# Engineering a Minibinder for an Aspergillus Mitochondrial Sorting Protein

The target is an Aspergillus protein annotated for mitochondrial protein sorting, or possibly one domain of it. The binder is a 65-residue miniprotein.

Target sequence: MKVFSSACTFNYSWEEVSTANWRKYCPWNDKSTHVVGVDTLSRTVDSQTGILRTERLITCSQSAPQWISSLFGGDATSHVYEVSYVDPVSKKVTMSSSNLTWSNLLNVRETVIYKPSIHNPSSITDFSQEAKITALCGGWQKIKNKVEEASVERFSQNAIRGREGFEAVLEMSRRVFSEQRELNKEKLQI

Starting binder: MLELKKLEIYKEGKFQNFIFYLTDEDDGKTIDYKVEVEVEIDEEDEEEIDEMKQFFYEIVKTFIR

The two are predicted to dock like this:
Amino acid sequence: MKVFSSACTFNYSWEEVSTANWRKYCPWNDKSTHVVGVDTLSRTVDSQTGILRTERLITCSQSAPQWISSLFGGDATSHVYEVSYVDPVSKKVTMSSSNLTWSNLLNVRETVIYKPSIHNPSSITDFSQEAKITALCGGWQKIKNKVEEASVERFSQNAIRGREGFEAVLEMSRRVFSEQRELNKEKLQI
Amino acid sequence: MLELKKLEIYKEGKFQNFIFYLTDEDDGKTIDYKVEVEVEIDEEDEEEIDEMKQFFYEIVKTFIR
């Protein structure tokens, strides 16, 4: 038997999970993410269904890889918008979040669902997680332009620092584009 | 270790779509991920689908980890 599927189970009841604070407020990496602020923007209960809707602004301290920080303007903090629904009848928690940081290039939306496990609903909660990444408004062309800008900016900064930095800039530029250039060479031979 | 299990690629209007299905296996634990990507393209971008795939695969791996 497989020991785990984090898309699947916790060894906690739905009631325990639904009352806890969220563990994932940043889409990049939960091992290095710290929530440093949570602001509740609204909270309403539907009088007919009892469904609790909560809007939150979540501020995270996160450690993104340096190549991502370079492309997106590298702030050490990020902001996430979250809407959650707690449905006491169906015993389902739905949380939908999206990044506000870097949204001029990419929008990352995450949906997390908690519900009681079919096999042991009083003691086990099923967890599922999906993400969607959208690049609208300029799309692929805007992303390519940012990759090119990031490479040029790094070269200029190290050229100011002198000769020893020039080889490092060339190597850094090669790393940023290495996989893209190899694939582009294959495609452009048409 | 993170592994791509399946990749769906389709176009809908001016949007190129990818659906990445990944599994992360570590010490007998398995996590399954589904990540959808939707990116606006124009006609000349259609020749760069493999480049797009590779770029977003790197983003997806970073998002998960």

The site combines a strand edge, around target Ala131 to Ala135, with a hydrophobic surface that includes target Trp67, Ile68, Val108 and Trp140. The binder's third strand pairs with that edge, and its helix covers the surface. The effects on binding described here are estimated from modeled structures, and neither has been tested experimentally. Each candidate is built on and compared with the template, meaning the best design so far.

## 1. Val37Ala and Glu48Lys

Should the binder carry Val37Ala and Glu48Lys, its predicted affinity will fall sharply. In the template, strand residue Val37 rests against target Ile133, while helix residue Glu48 hydrogen-bonds to target Trp140 and forms a salt bridge with target Lys144. The candidate has no reliable placement, but lost packing and repulsion between lysines are plausible causes.

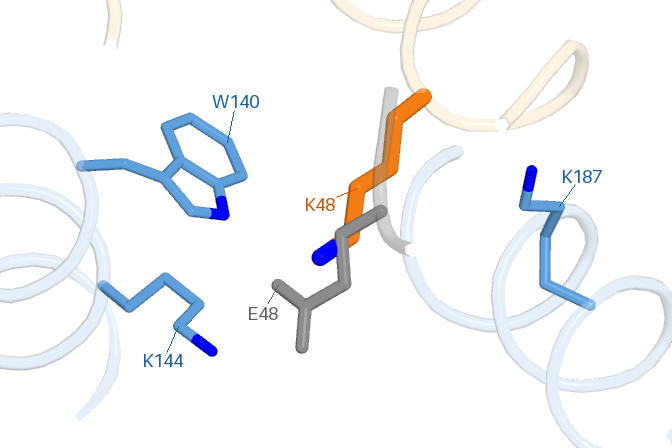
Glu48Lys is overlaid on the template's pose, with the old side chain gray, the new one orange, and target Trp140, Lys144 and Lys187 blue. The close-ups each come from a single predicted structure, whose polar contacts are dashed; a bond that most other predictions lack is treated as absent in the text.

## 2. Val39Thr and Phe63Asn

Once Val39Thr and Phe63Asn are made, the modeled interaction is severely undermined. Binder Val39 ordinarily touches target Ala135, Gly139 and Trp140, and binder Phe63 covers target Val108 and Ala131. The new contacts are uncertain, although both substitutions bring polar groups to largely nonpolar surroundings.

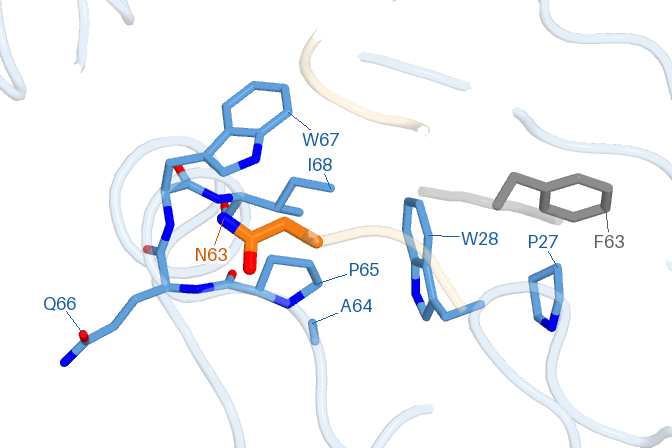
Phe63Asn is overlaid on the template's pose, with target Trp28, Pro65, Trp67 and Ile68.

## 3. Val35Leu and Glu38Asp

The variant with Val35Leu and Glu38Asp reduces predicted binding. Binder Val35 fits against target Ala131 and Ile133, while binder Glu38 pairs with the target backbone and forms a salt bridge to Lys132. No dependable pose emerges; leucine may crowd the strand, or the shorter aspartate may reach the lysine poorly.

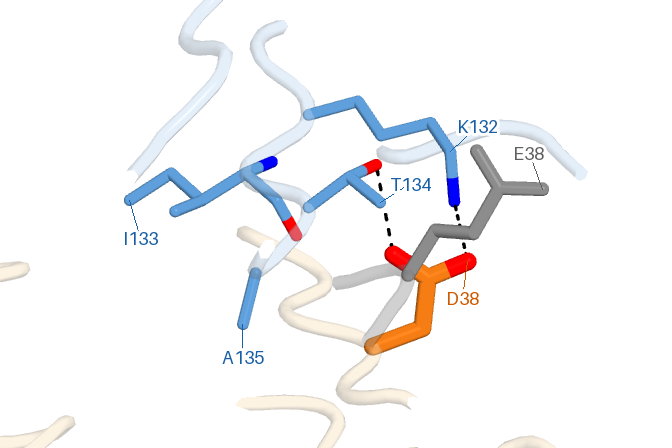
Glu38Asp appears beside target Lys132 through Ala135.

## 4. Glu44Ala and Glu48Phe

If Glu44Ala and Glu48Phe are introduced, binding is expected to weaken. Binder Glu44 lies in a loop without steady target contact. Suspicion therefore falls on position 48, where phenylalanine cannot reproduce the polar bonds to target Trp140 and Lys144, though the candidate's pose is unresolved.

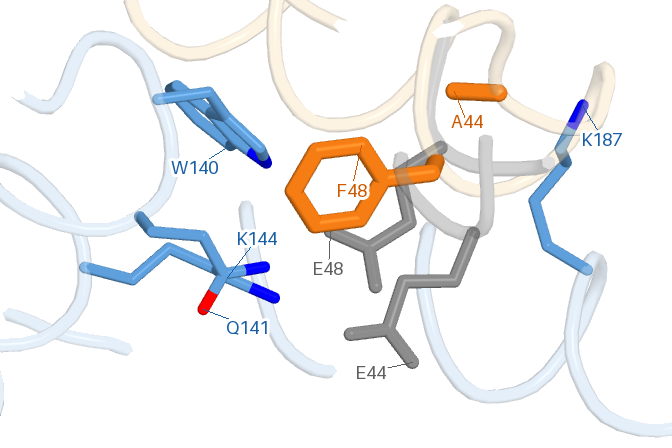
Glu48Phe and Glu44Ala are overlaid on the template's pose near target Trp140, Gln141 and Lys144.

## 5. Val35Ala and Val39Ile

If the binder undergoes Val35Ala and Val39Ile, the complex is predicted to form less readily. Alanine offers less surface to target Ala131 and Ile133, while isoleucine adds bulk near target Trp140. Without a trustworthy pose, we can only infer that size matters along this strand.

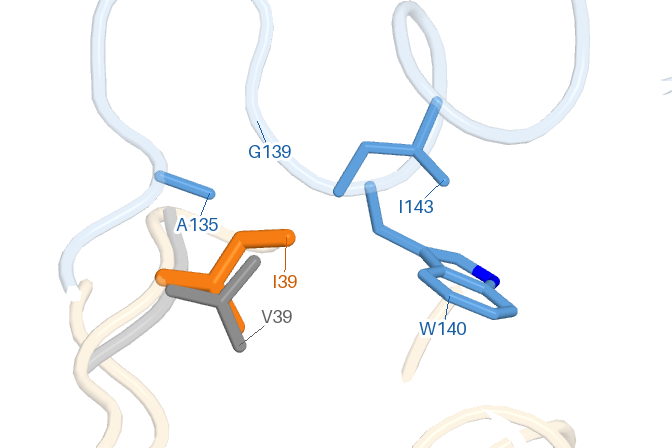
Val39Ile is overlaid on the template's pose beside target Ala135, Trp140 and Ile143.

## 6. Glu38Asn and Phe56Leu

Per the model, Glu38Asn with Phe56Leu probably lowers affinity greatly. Asparagine lacks the charge that pairs with target Lys132. Leucine replaces a ring on the helix that contacts target Leu106, Ile133, Trp140 and Ile143. Either loss could matter, and the new geometry remains uncertain.

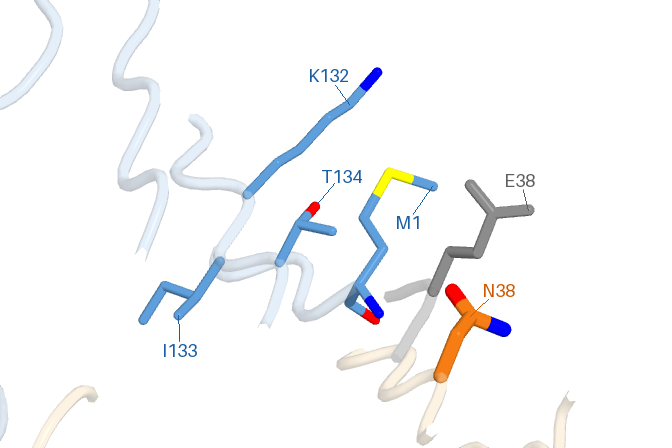
Glu38Asn appears with target Lys132, Ile133 and Thr134.

## 7. Glu40Ile and Glu51Tyr

Should the binder carry Glu40Ile and Glu51Tyr, its computed affinity will fall. Binder Glu40 makes main-chain bonds with target Ala135 and Trp140, and its side chain bonds to the backbone of target Cys137, which isoleucine's cannot do. Binder Glu51 only grazes target Trp140. With no convincing pose, tyrosine's role is unclear.

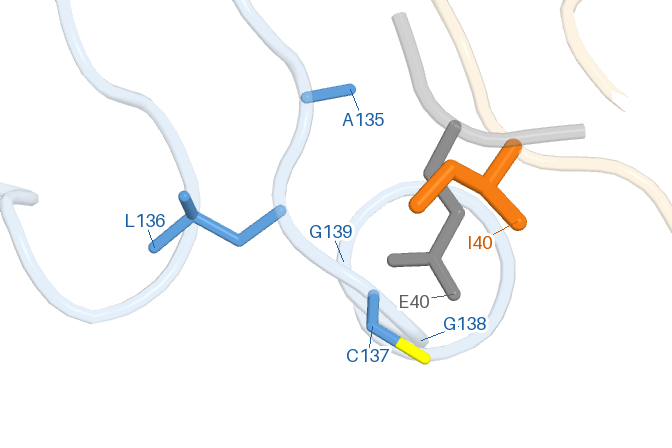
Glu40Ile appears beside target Ala135 through Gly139.

## 8. Glu38Asp and Phe56Glu

Once Glu38Asp and Phe56Glu are made, the predicted interaction is greatly weakened. The acid facing target Lys132 shortens, and a charge replaces the ring against target Ile133 and Trp140. Burying a carboxylate there would probably be costly, although no settled pose confirms this.

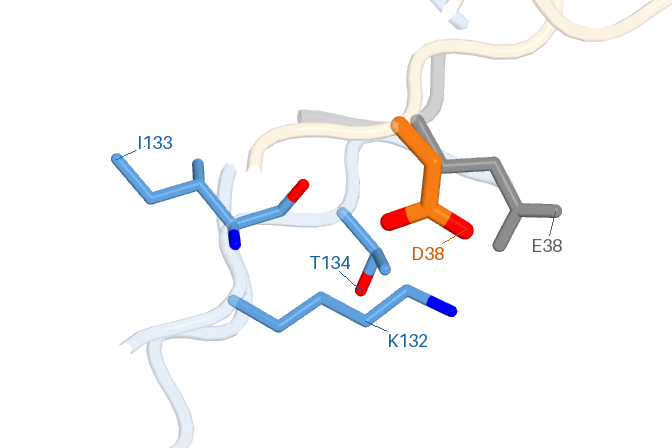
Glu38Asp is overlaid on the template's pose beside target Lys132, Ile133 and Thr134.

## 9. Glu48Gly and Phe63Glu

The variant with Glu48Gly and Phe63Glu reduces modeled binding. Glycine gives up the bonds to target Trp140 and Lys144 and may loosen the helix, while glutamate seems ill suited to target Val108 and Ala131. The candidate cannot be placed reliably, and the starting binder remains the template.

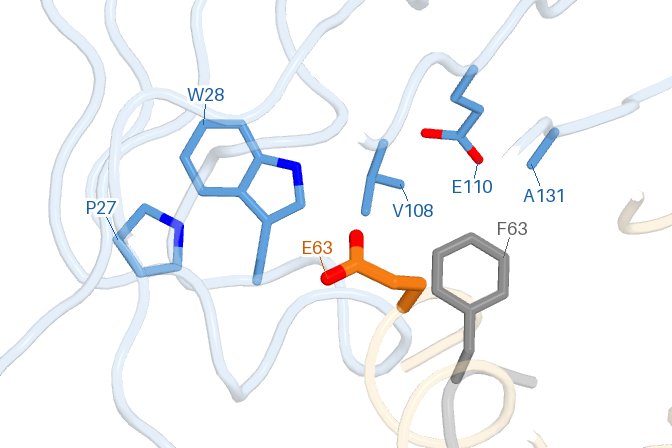
Phe63Glu appears with target Trp28, Val108, Glu110 and Ala131.

## 10. Tyr33Leu and Gln54Glu

If Tyr33Leu and Gln54Glu are introduced, binding is predicted to improve. On the binder's strand, Leu33 meets target Gln129, whereas tyrosine had no steady partner. Helix position 54 loses its contact with target Leu183. The pose shifts, bringing binder Glu38 against target Leu136 and binder Ile64 against target Ala131. The strand may sit better, but neither substitution is tested alone. Both enter the template.

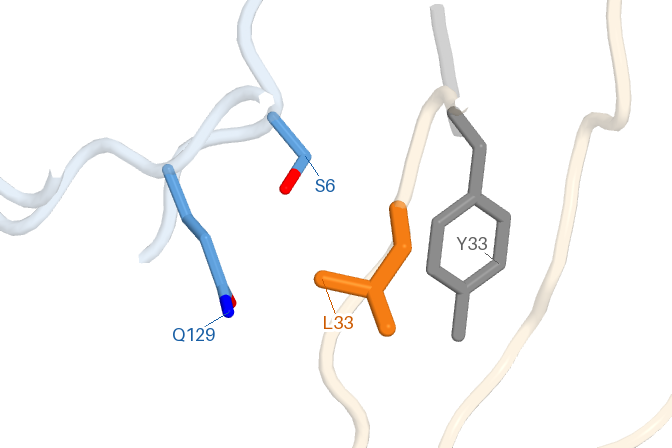
Tyr33Leu appears with target Ser6 and Gln129.

## 11. Asp50Glu and Thr62Ile

If the binder undergoes Asp50Glu and Thr62Ile, the complex is expected to form more readily. Helix position 50 has no steady contact before or after, and position 62 keeps touching target Ala64, so local contacts explain little. Isoleucine may better suit the nonpolar neighborhood. As the pose shifts, binder Tyr21 gains target Phe4, binder Phe55 gains target Ile68, and binder Glu58 trades target Trp67 for Pro65. Both substitutions are carried forward.

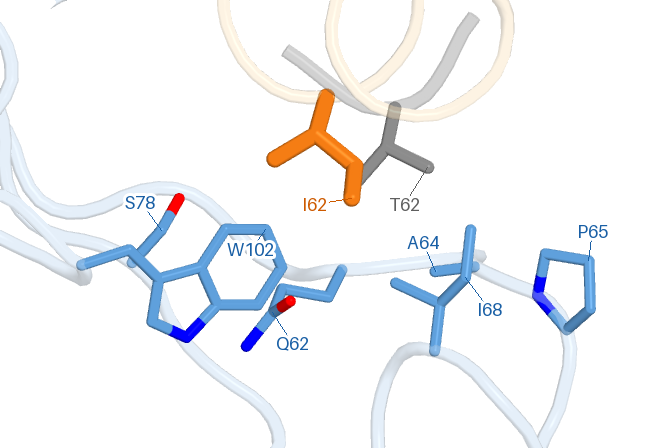
Thr62Ile appears among target Gln62, Ala64, Pro65 and Ile68.

## 12. Lys5Asn and Ile62Leu

Per the model, Lys5Asn with Ile62Leu probably leaves affinity about the same. Binder position 5 stays out of the interface. Leu62 touches target Gln62 and Phe72 instead of Ala64, while binder Ile64 and Arg65 lose target Glu110 and His34, respectively. Gains and losses may cancel, and the template is unchanged.

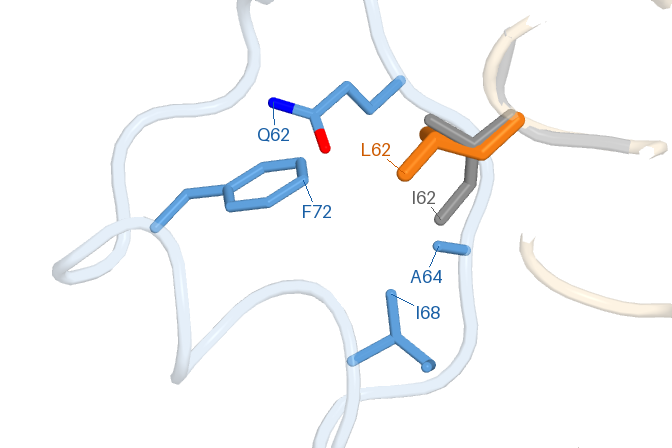
Ile62Leu is shown near target Gln62, Ala64 and Phe72, with the template overlaid on the new pose.

## 13. Lys34Arg and Glu51Leu

Should the binder carry Lys34Arg and Glu51Leu, its predicted affinity will rise. Binder Lys34 only brushes the target strand, whereas Arg34 makes backbone hydrogen bonds with target Gln129 and Ala131. On the helix, Leu51 turns a marginal contact into packing against target Trp140 and Val147. The pose shifts and some contacts disappear, including binder Tyr21 with target Phe4. Firmer strand pairing, added hydrophobic cover, or both may compensate. The pair joins the template.

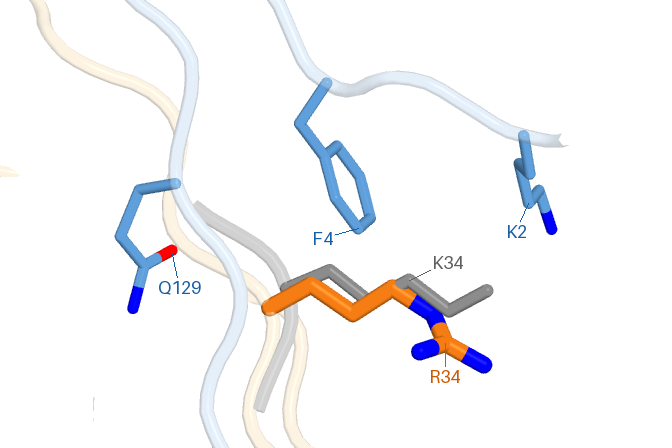
Lys34Arg appears with target Lys2, Phe4 and Gln129.

## 14. Lys29Asn and Glu48Asp

Once Lys29Asn and Glu48Asp are made, the modeled interaction is essentially preserved. Binder Asn29 gains only glancing contact with target Ala7 and Trp28. Despite a shifted pose, Asp48 retains the hydrogen bond to target Trp140 and the salt bridge to target Lys144, suggesting that either acid serves. The template stays as it is.

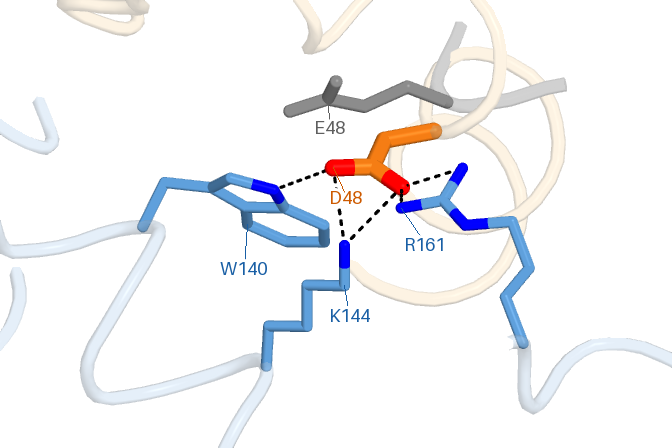
Glu48Asp appears with target Trp140, Lys144 and Arg161.

## 15. Glu36Ser and Ile62Phe

The variant with Glu36Ser and Ile62Phe sharply reduces predicted binding. Binder Glu36 pairs with the backbone of target Ala131 and Ile133, but Ser36 pairs with Ile133 and Ala135, and binder Leu33 and Val35 lose their packing. Position 62, against target Gln62 and Phe72 in the current template, exchanges Phe72 for Ser78. The slipped strand register is a likely cause, and either substitution could trigger it.

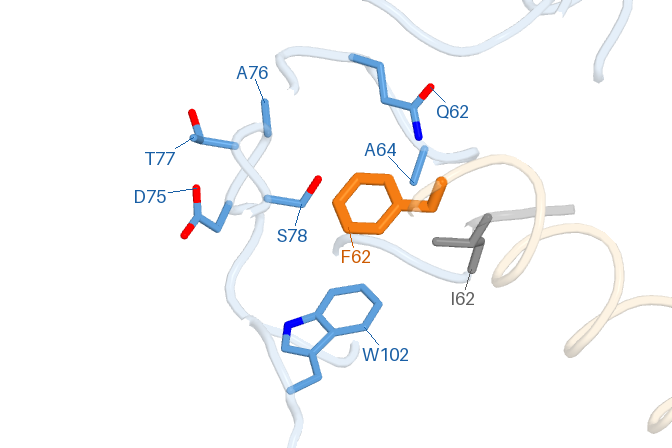
Ile62Phe appears among target Gln62, Ala64, Ser78 and Trp102.

## 16. Leu7Val and Lys53Ala

If Leu7Val and Lys53Ala are introduced, binding is expected to weaken greatly. Neither binder position steadily contacts the target in the template, yet both meet target Phe166 in the shifted pose. Meanwhile, binder Leu33 loses target Gln129, and binder Val35 and Glu36 lose target Ala131. An indirect effect on the binder's fold is possible. Neither substitution is kept.

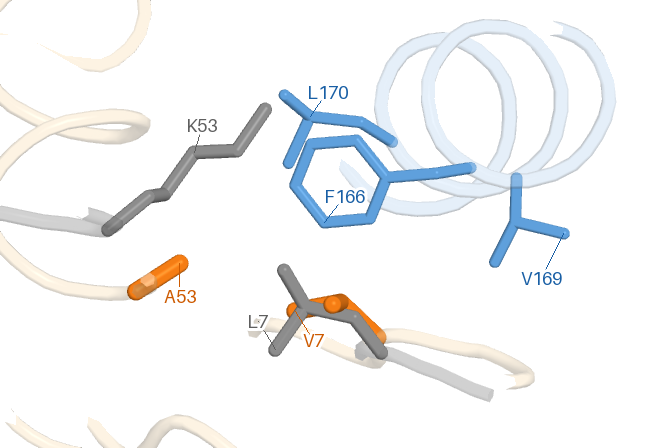
Leu7Val and Lys53Ala are shown near target Phe166, Val169 and Leu170, with the template overlaid on the new pose.

## What the target wants from a binder

The best design is candidate 13, which carries Tyr33Leu, Lys34Arg, Asp50Glu, Glu51Leu, Gln54Glu and Thr62Ile. It is predicted to bind far better than the starting binder, with a confidently modeled interface.

Final binder: MLELKKLEIYKEGKFQNFIFYLTDEDDGKTIDLRVEVEVEIDEEDEEEIELMKEFFYEIVKIFIR

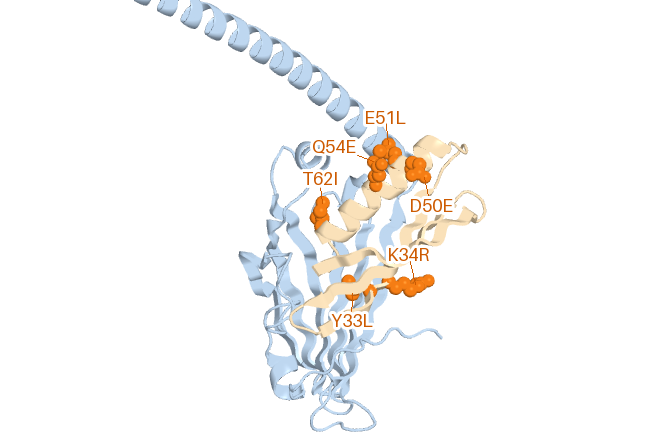
The whole complex shows the target in pale blue and the binder in pale orange, with substituted side chains as orange spheres.

Because substitutions come in pairs, individual preferences remain inferences. The predictions favor a binder strand held in register along target Gln129 to Ala135, with Leu33 and Arg34, valines at 35, 37 and 39, and Glu38 reaching target Lys132.

On the binder's helix, they favor an acid at 48 for target Trp140 and Lys144, leucine at 51, and isoleucine or leucine at 62. Binder Phe55, Phe56, Ile59 and Phe63 cover the hydrophobic surface. The predictions disfavor polar replacements at 56 or 63, removing the acid at 48, shortening Glu38, and changes that displace the paired strand.